# Minibinder mutations at the surface of a Sutterella FeoA-like protein

The binder covers an exposed β-strand edge, together with the loops and helical surface that flank it. The target is a ferrous iron transporter FeoA-like domain-containing protein from Sutterella, possibly a single domain of it.

Target sequence: MMNNTPAKTLRRLTDLETGSCASVARIKLDAAEEARLSELGLRPGAEIRRLHGEAGQSILIGVGDGRIGVNFDTAKRIYVF

Starting minibinder, 77 residues: QERRRFVIEVTFPKGSSPTIRLRDPNGRTYEVAVTGKTTLAEILEIARLFARDIDAREYRRLILRVRGEELELVEEQ

A model of the two together, with the target as the first chain:
């Protein structure tokens, strides 16, 4: 059993650096909104890239070929590895 | 050098997240969905970020301008 690998650090999407990629860990939104995001490809396990956005403001992310604009309040509720 | 106009349309489809559509001068369309309860100010922020993403492909700076009830992206002079 390999136990030497550092545990993945759960972070908020707001903590992801511009230009960095991450995997979606958890989305803490209501079920209807989470379902809508899942249809766009933003779901646990998805690979995403933070494209643009200043700290404390809305951000633009890439999911595959798609683009999703995420306001700050929503970005605080999305957790990534 | 030709003037570039981008058309921004925001739609609020029932049962779906609001969508910003951008049409470039060549007729290509781009879409970005927005998430959650998004204020008008946040929609404008996201539209600007979206335009910046497109500008990386055009090698130019674009600014967001409001004209009446329409949003317009224009090349920065």
């Amino acid at each position: 059993m390999m136990n030497n690998t550092p545990a993945k650090t759960l972070r908020r999407l707001t903590d992801l650096e511009t230009g960095s990629c991450a995997s979606v860990a958890r989305i803490k939104l209501d079920a209807a909104e989470e379902a809508r995001l899942s249809e766009l490809g933003l779901r646990p396990g998805a690979e995403i890239r933070r494209l643009h956005g200043e700290a404390g403001q809305s951000i633009l992310i890439g999911v595959g070929d798609g683009r999703i604009g995420v306001n700050f309040d929503t970005a605080k509720r999305i957790y990534v590895f | 050098q030709e003037r570039r106009r981008f058309v921004i349309e925001v739609t609020f489809p029932k049962g779906s997240s609001p969508t910003i559509r951008l049409r470039d001068p060549n007729g290509r369309t781009y879409e970005v969905a927005v998430t959650g309860k998004t204020t008008l100010a946040e929609i404008l922020e996201i539209a600007r970020l979206f335009a910046r993403d497109i500008d990386a492909r055009e090698y130019r700076r674009l600014i967001l301008r409001v004209r009446g009830e329409e949003l317009e992206l224009v090349e920065e002079q």

Every structure and change in binding described here is predicted, and none is measured.

At the start, binder A33, in the third strand, makes backbone hydrogen bonds with target R67 and G69. The binder's first helix lies alongside, presenting E42, E45, I46, L49, R52 and D53. Each candidate is built from and compared with the working design, the best so far. Residues belong to the binder unless marked as the target's.

## T to I at position 38

The calculation is indifferent to this mutation, and the starting design stays. Either loop residue only grazes target N71. New backbone hydrogen bonds appear from T29, E31 and V32, without evident benefit.

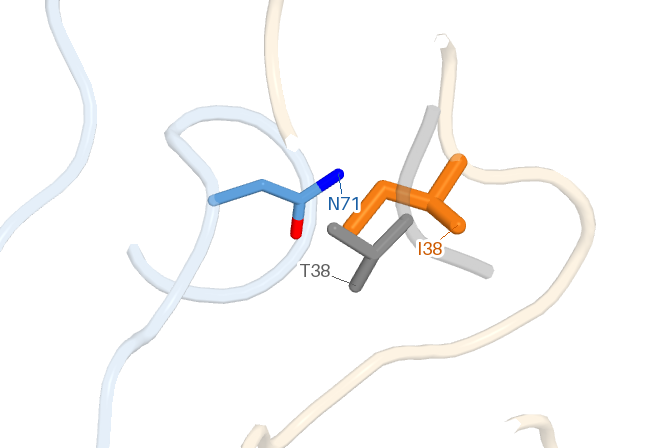
T to I at position 38 beside target N71, with the old side chain gray, the new one orange and target residues blue. Only one of the repeated predictions is pictured each time, with dashes for its possible hydrogen bonds; a bond that most other predictions lack is treated as absent in the text.

## A to N at position 33, T to A at position 35, L to V at position 64

The modelled interface improves, and all three mutations enter the working design. Loop residue T35 rests against target T74, whereas A35 meets target L37 and V70 and makes a backbone hydrogen bond with target G69. A smaller side chain may let the loop settle closer, though no candidate isolates this. N33 keeps alanine's contacts, V64 has no lasting target contact, and F50 now meets target R67.

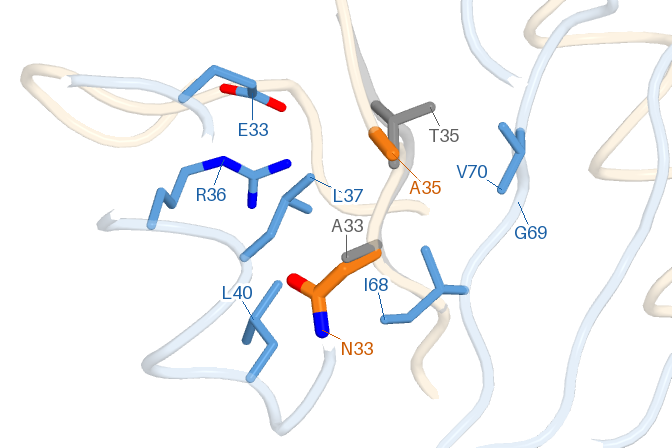
T to A at position 35 and A to N at position 33, with target L37, L40, G69 and V70.

## K to Q at position 37, T to D at position 38, E to Q at position 45

This candidate is strongly disfavored by the calculation and is dropped. In the working design, K37 bonds through its backbone to target N71, T38 skims that residue, and E45 hydrogen-bonds to the backbone and side chain of target S58. Glutamine may accept those bonds less well than a carboxylate, but the mutant cannot be placed reliably, so its contacts are unknown.

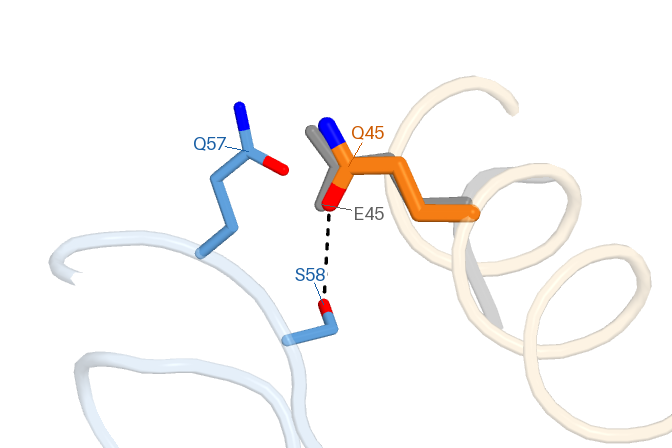
E to Q at position 45, with target Q57 and S58.

## N to I at position 33, G to Y at position 36, F to Q at position 50

These mutations are expected to hurt, and none is kept. I33 preserves the strand pairing. Y36 leans on target E33 and R36 but lacks glycine's backbone hydrogen bond to target E33, and neighboring A35 leaves target L37. Q50 gives up phenylalanine's packing against target R67. Either the altered loop or the missing ring could be responsible.

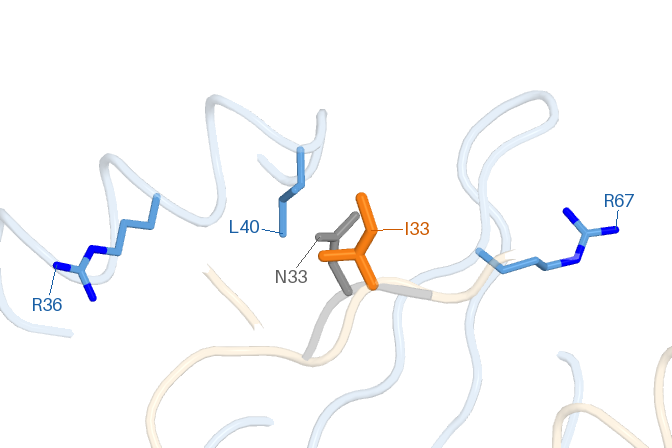
N to I at position 33, with target R36, L40 and R67.

## R to P at position 3, K to R at position 37, L to V at position 73

Predicted binding is essentially unchanged, so the working design stands. Positions 3 and 73 make no persistent target contact. R37 retains the hydrogen bond to target N71, which uses the loop backbone and so need not depend on lysine.

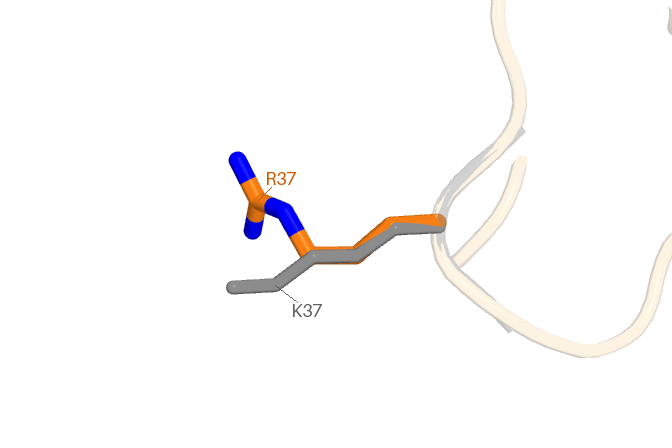
K to R at position 37, with no target residue near enough to draw.

## N to K at position 33, E to D at position 42, D to Q at position 53

The calculation shows no preference, and the mutations are left behind. K33 keeps the strand pairing, and the shorter D42 still hydrogen-bonds to target N71. Q53 forfeits the salt bridge to target R67 and lies against target L51 and L60. New contacts, including S17 with target L40, may compensate, or the bridge may be dispensable.

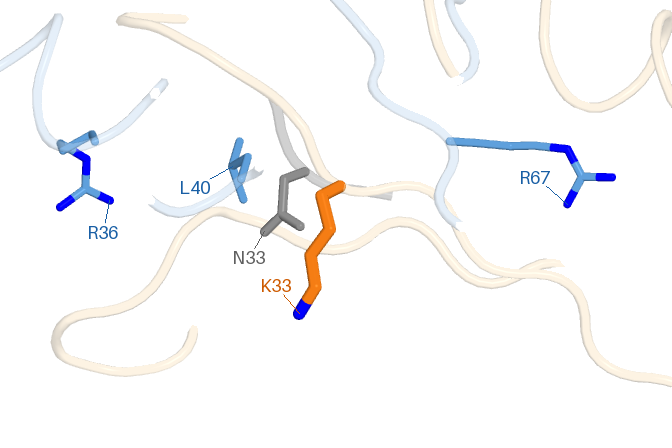
N to K at position 33, with target R36, L40 and R67.

## V to A at position 34

This mutant is predicted to bind more weakly, so valine stays. V34, just past the third strand, makes a backbone hydrogen bond to target R36, whereas A34 merely brushes target G69. The branched side chain may hold the loop in a shape that permits the bond.

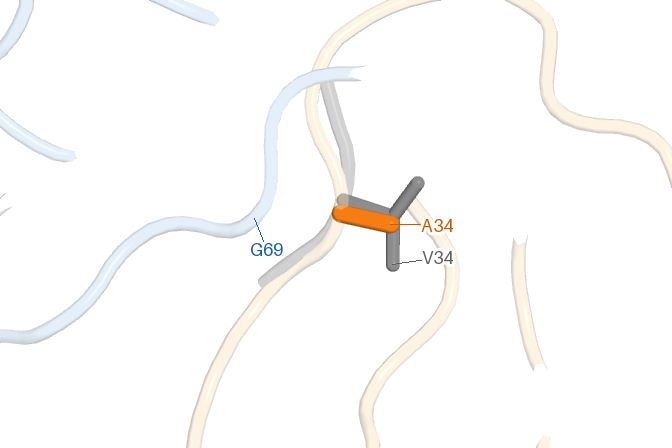
V to A at position 34, with target G69.

## S to D at position 16, V to T at position 32, A to D at position 35

The modelled interface deteriorates, and the candidate is set aside. D35 loses alanine's hydrophobic contacts and backbone bond and brings negative charge near target E33, a plausible source of repulsion. T32 trades valine's packing against target R67 and I68 for contact and a hydrogen bond with target G69. The binder shifts, and N33 loses target L40 and G69. Position 16 stays unengaged.

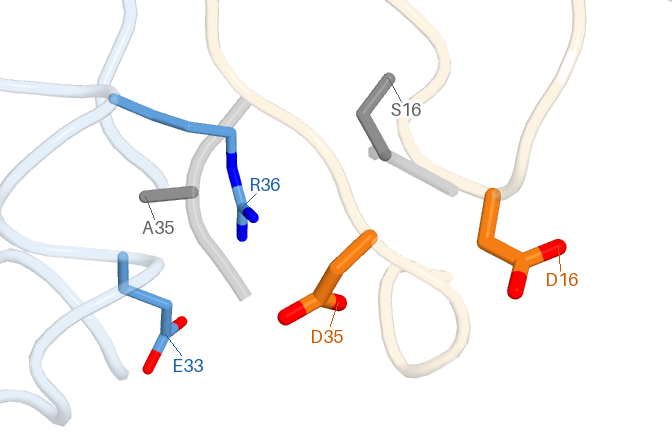
A to D at position 35 and S to D at position 16, with target E33 and R36 and the old binder overlaid on the new pose.

## S to L at position 17, N to P at position 33, E to A at position 76

This combination is favored by the calculation and becomes the working design. L17 exchanges serine's hydrogen bond to target R36 for packing against target E33, R36 and L37, whose aliphatic portions probably suit leucine. P33, lacking an amide hydrogen, loses the backbone bond to target R67 but keeps the one to target G69 and still touches target L40. Position 76 makes no lasting contact. The individual contributions remain unseparated.

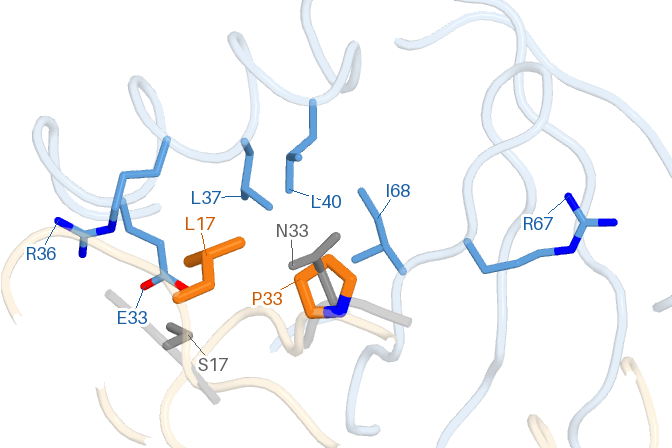
N to P at position 33 and S to L at position 17, with target E33, R36, L37, L40 and R67.

## S to Q at position 16, L to F at position 17, T to R at position 38

Predicted binding is much weaker, and nothing carries forward. R38 places positive charge near target R36. The bulkier F17 extends to target L40, while A35 loses target L37 and gains a backbone bond to target N71. Q16 has no stable partner. Repulsion or crowding may outweigh the added contacts.

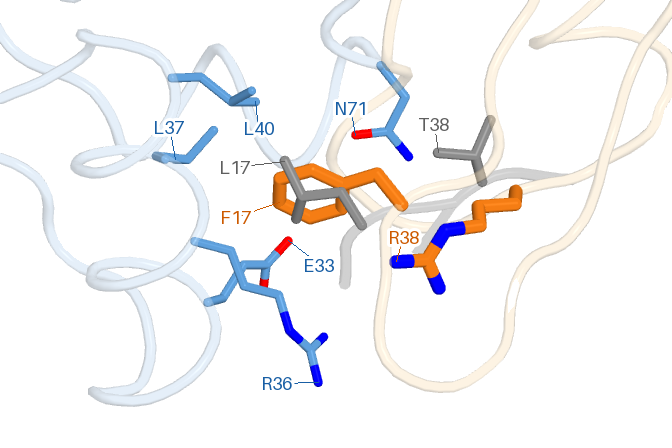
L to F at position 17 and T to R at position 38, with target E33, R36, L37, L40 and N71.

## G to A at position 36, T to M at position 38, E to I at position 42

These mutations are expected to hurt badly and are discarded. No dependable binding arrangement emerges. Isoleucine cannot reproduce the side-chain hydrogen bond from E42 to target N71, and alanine may restrict the loop where G36 bonds to target E33. Position 38 seems a less likely cause, having tolerated hydrophobic isoleucine earlier.

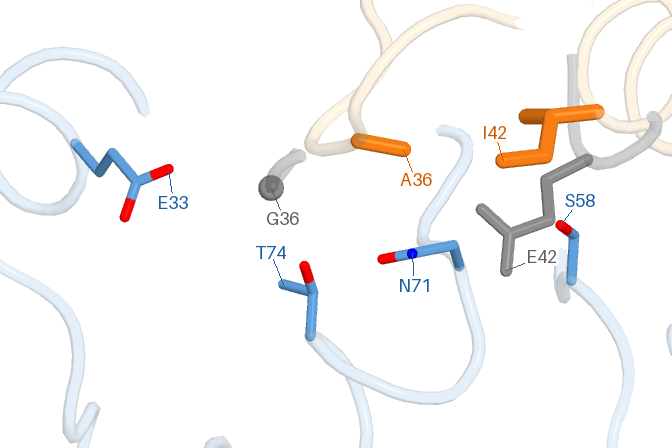
E to I at position 42 and G to A at position 36, with target E33, S58, N71 and T74.

## I to R at position 46

The calculation strongly disfavors this single mutation, so isoleucine remains. I46 projects from the helix onto target S58 and G69. A long, charged side chain probably cannot be buried against these small residues, although the mutant's placement is too uncertain to show this.

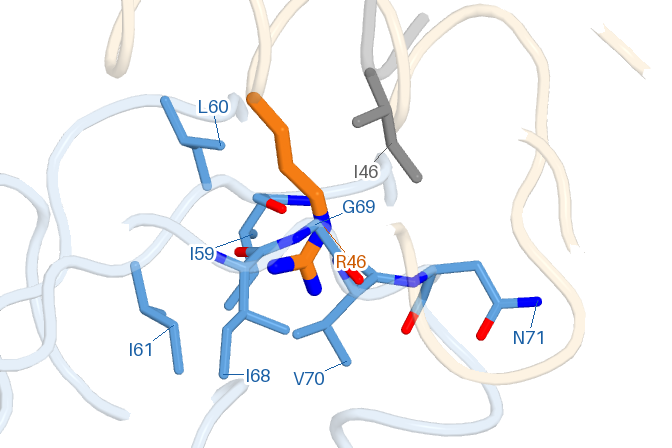
I to R at position 46, overlaid on the earlier design's pose, with target I59, L60, I68, G69 and V70.

## G to N at position 15, P to Q at position 33, D to E at position 53

This candidate is predicted to bind more weakly and is not adopted. Q33 restores the backbone bond to target R67, while the longer E53 exchanges its salt bridge with that residue for a hydrogen bond to target H52. N15, like glycine, only skims target R36. Losing proline's rigidity may matter, since the bridge disappears without net cost in an earlier candidate, but the contacts do not settle the cause.

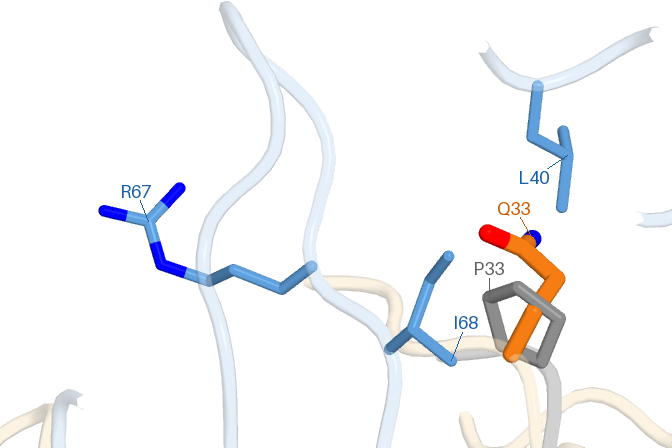
P to Q at position 33, with target L40, R67 and I68.

## A to V at position 35, E to Q at position 45, D to E at position 53

The modelled interface deteriorates sharply, leaving the working design in place. V35 keeps alanine's contacts and adds a backbone bond to target N71, and E53 retains the salt bridge here. Q45, however, loses the hydrogen bonds to target S58, and packing thins at L17, E42 and L49. Both candidates carrying Q45 fare very poorly, which implicates it without isolating it.

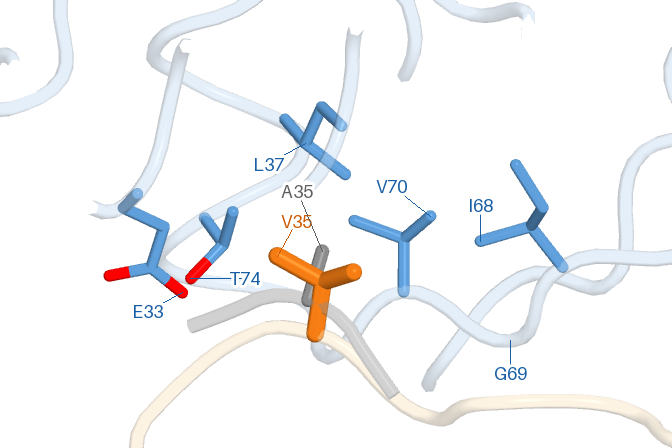
A to V at position 35, with target E33, L37, G69, V70 and T74.

## P to K at position 33, E to D at position 42, I to F at position 46

Much weaker binding is predicted, and the candidate is dropped. It has no trustworthy docked structure. K33 and D42 both appear in an earlier neutral candidate, so suspicion falls on F46, whose ring may not fit where isoleucine meets target S58 and G69. Removing proline could also contribute.

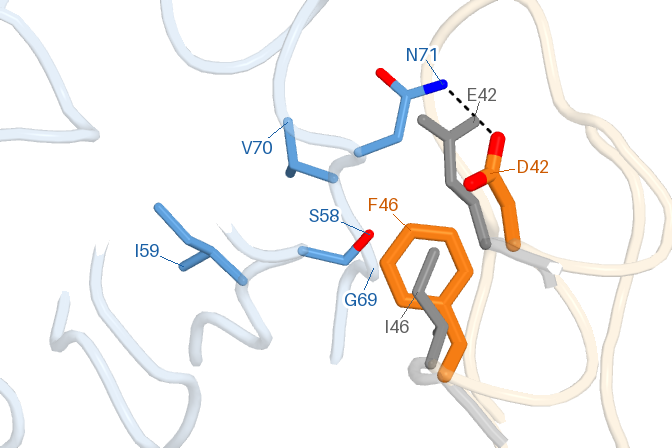
I to F at position 46 and E to D at position 42, with target S58, I59, G69, V70 and N71.

## L to I at position 17, R to Y at position 52, R to L at position 57

This set is disfavored by the calculation and is not retained. I17, branched closer to the backbone, touches target E33 and R36 but misses target L37, and V32 loses target R67. These losses may outweigh the apparent gains, which include fuller contact of Y52 with target H52 and removal of R57's positive charge near target R67.

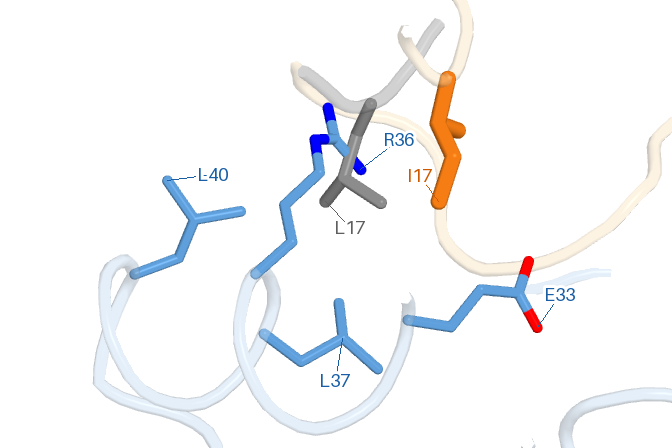
L to I at position 17, with target E33, R36, L37 and L40.

## S to K at position 16

This mutation is expected to help and joins the working design. Lysine, like serine, only grazes target R36 from its loop, so the contacts do not explain the gain.

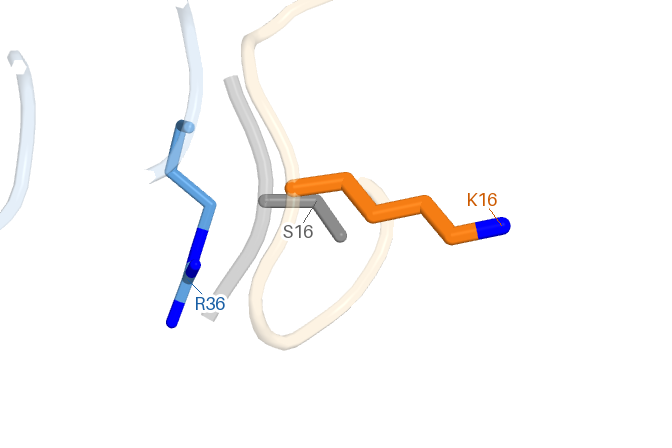
S to K at position 16, with target R36.

## The resulting design and what the target wants

The best design overall: QERRRFVIEVTFPKGKLPTIRLRDPNGRTYEVPVAGKTTLAEILEIARLFARDIDAREYRRLIVRVRGEELELVEAQ

It carries K16, L17, P33, A35, V64 and A76. It is predicted to bind far more tightly than the starting design, with a confidently modelled interface.

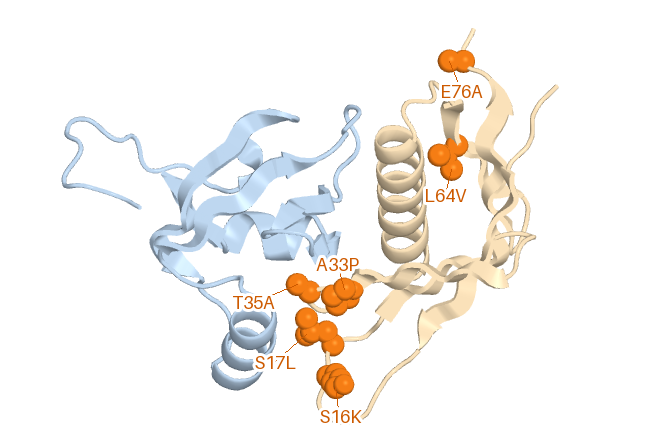
The final complex, with the target pale blue, the binder pale orange and side chains that differ from the start as orange spheres.

The predictions favor backbone pairing with target G69, supported by compact nonpolar side chains: V32 against target R67 and I68, P33 against target L40, and A35 and L17 against target L37. In the loop after the strand, they favor keeping V34 and G36. Lysine is preferred to serine at position 16, for unclear reasons.

On the binder's helix, they favor isoleucine at 46, glutamate at 45 for target S58, and an acidic hydrogen-bond acceptor at 42 for target N71. L49 covers target I59 and L60, while F50 and D53 engage target R67, though none of these is tested alone.

The calculations argue most directly against arginine at 46 and alanine at 34. Evidence from combined mutations also cautions against phenylalanine at 46, glutamine at 45, phenylalanine or isoleucine at 17, negative charge at 35 near target E33, and positive charge at 38 near target R36.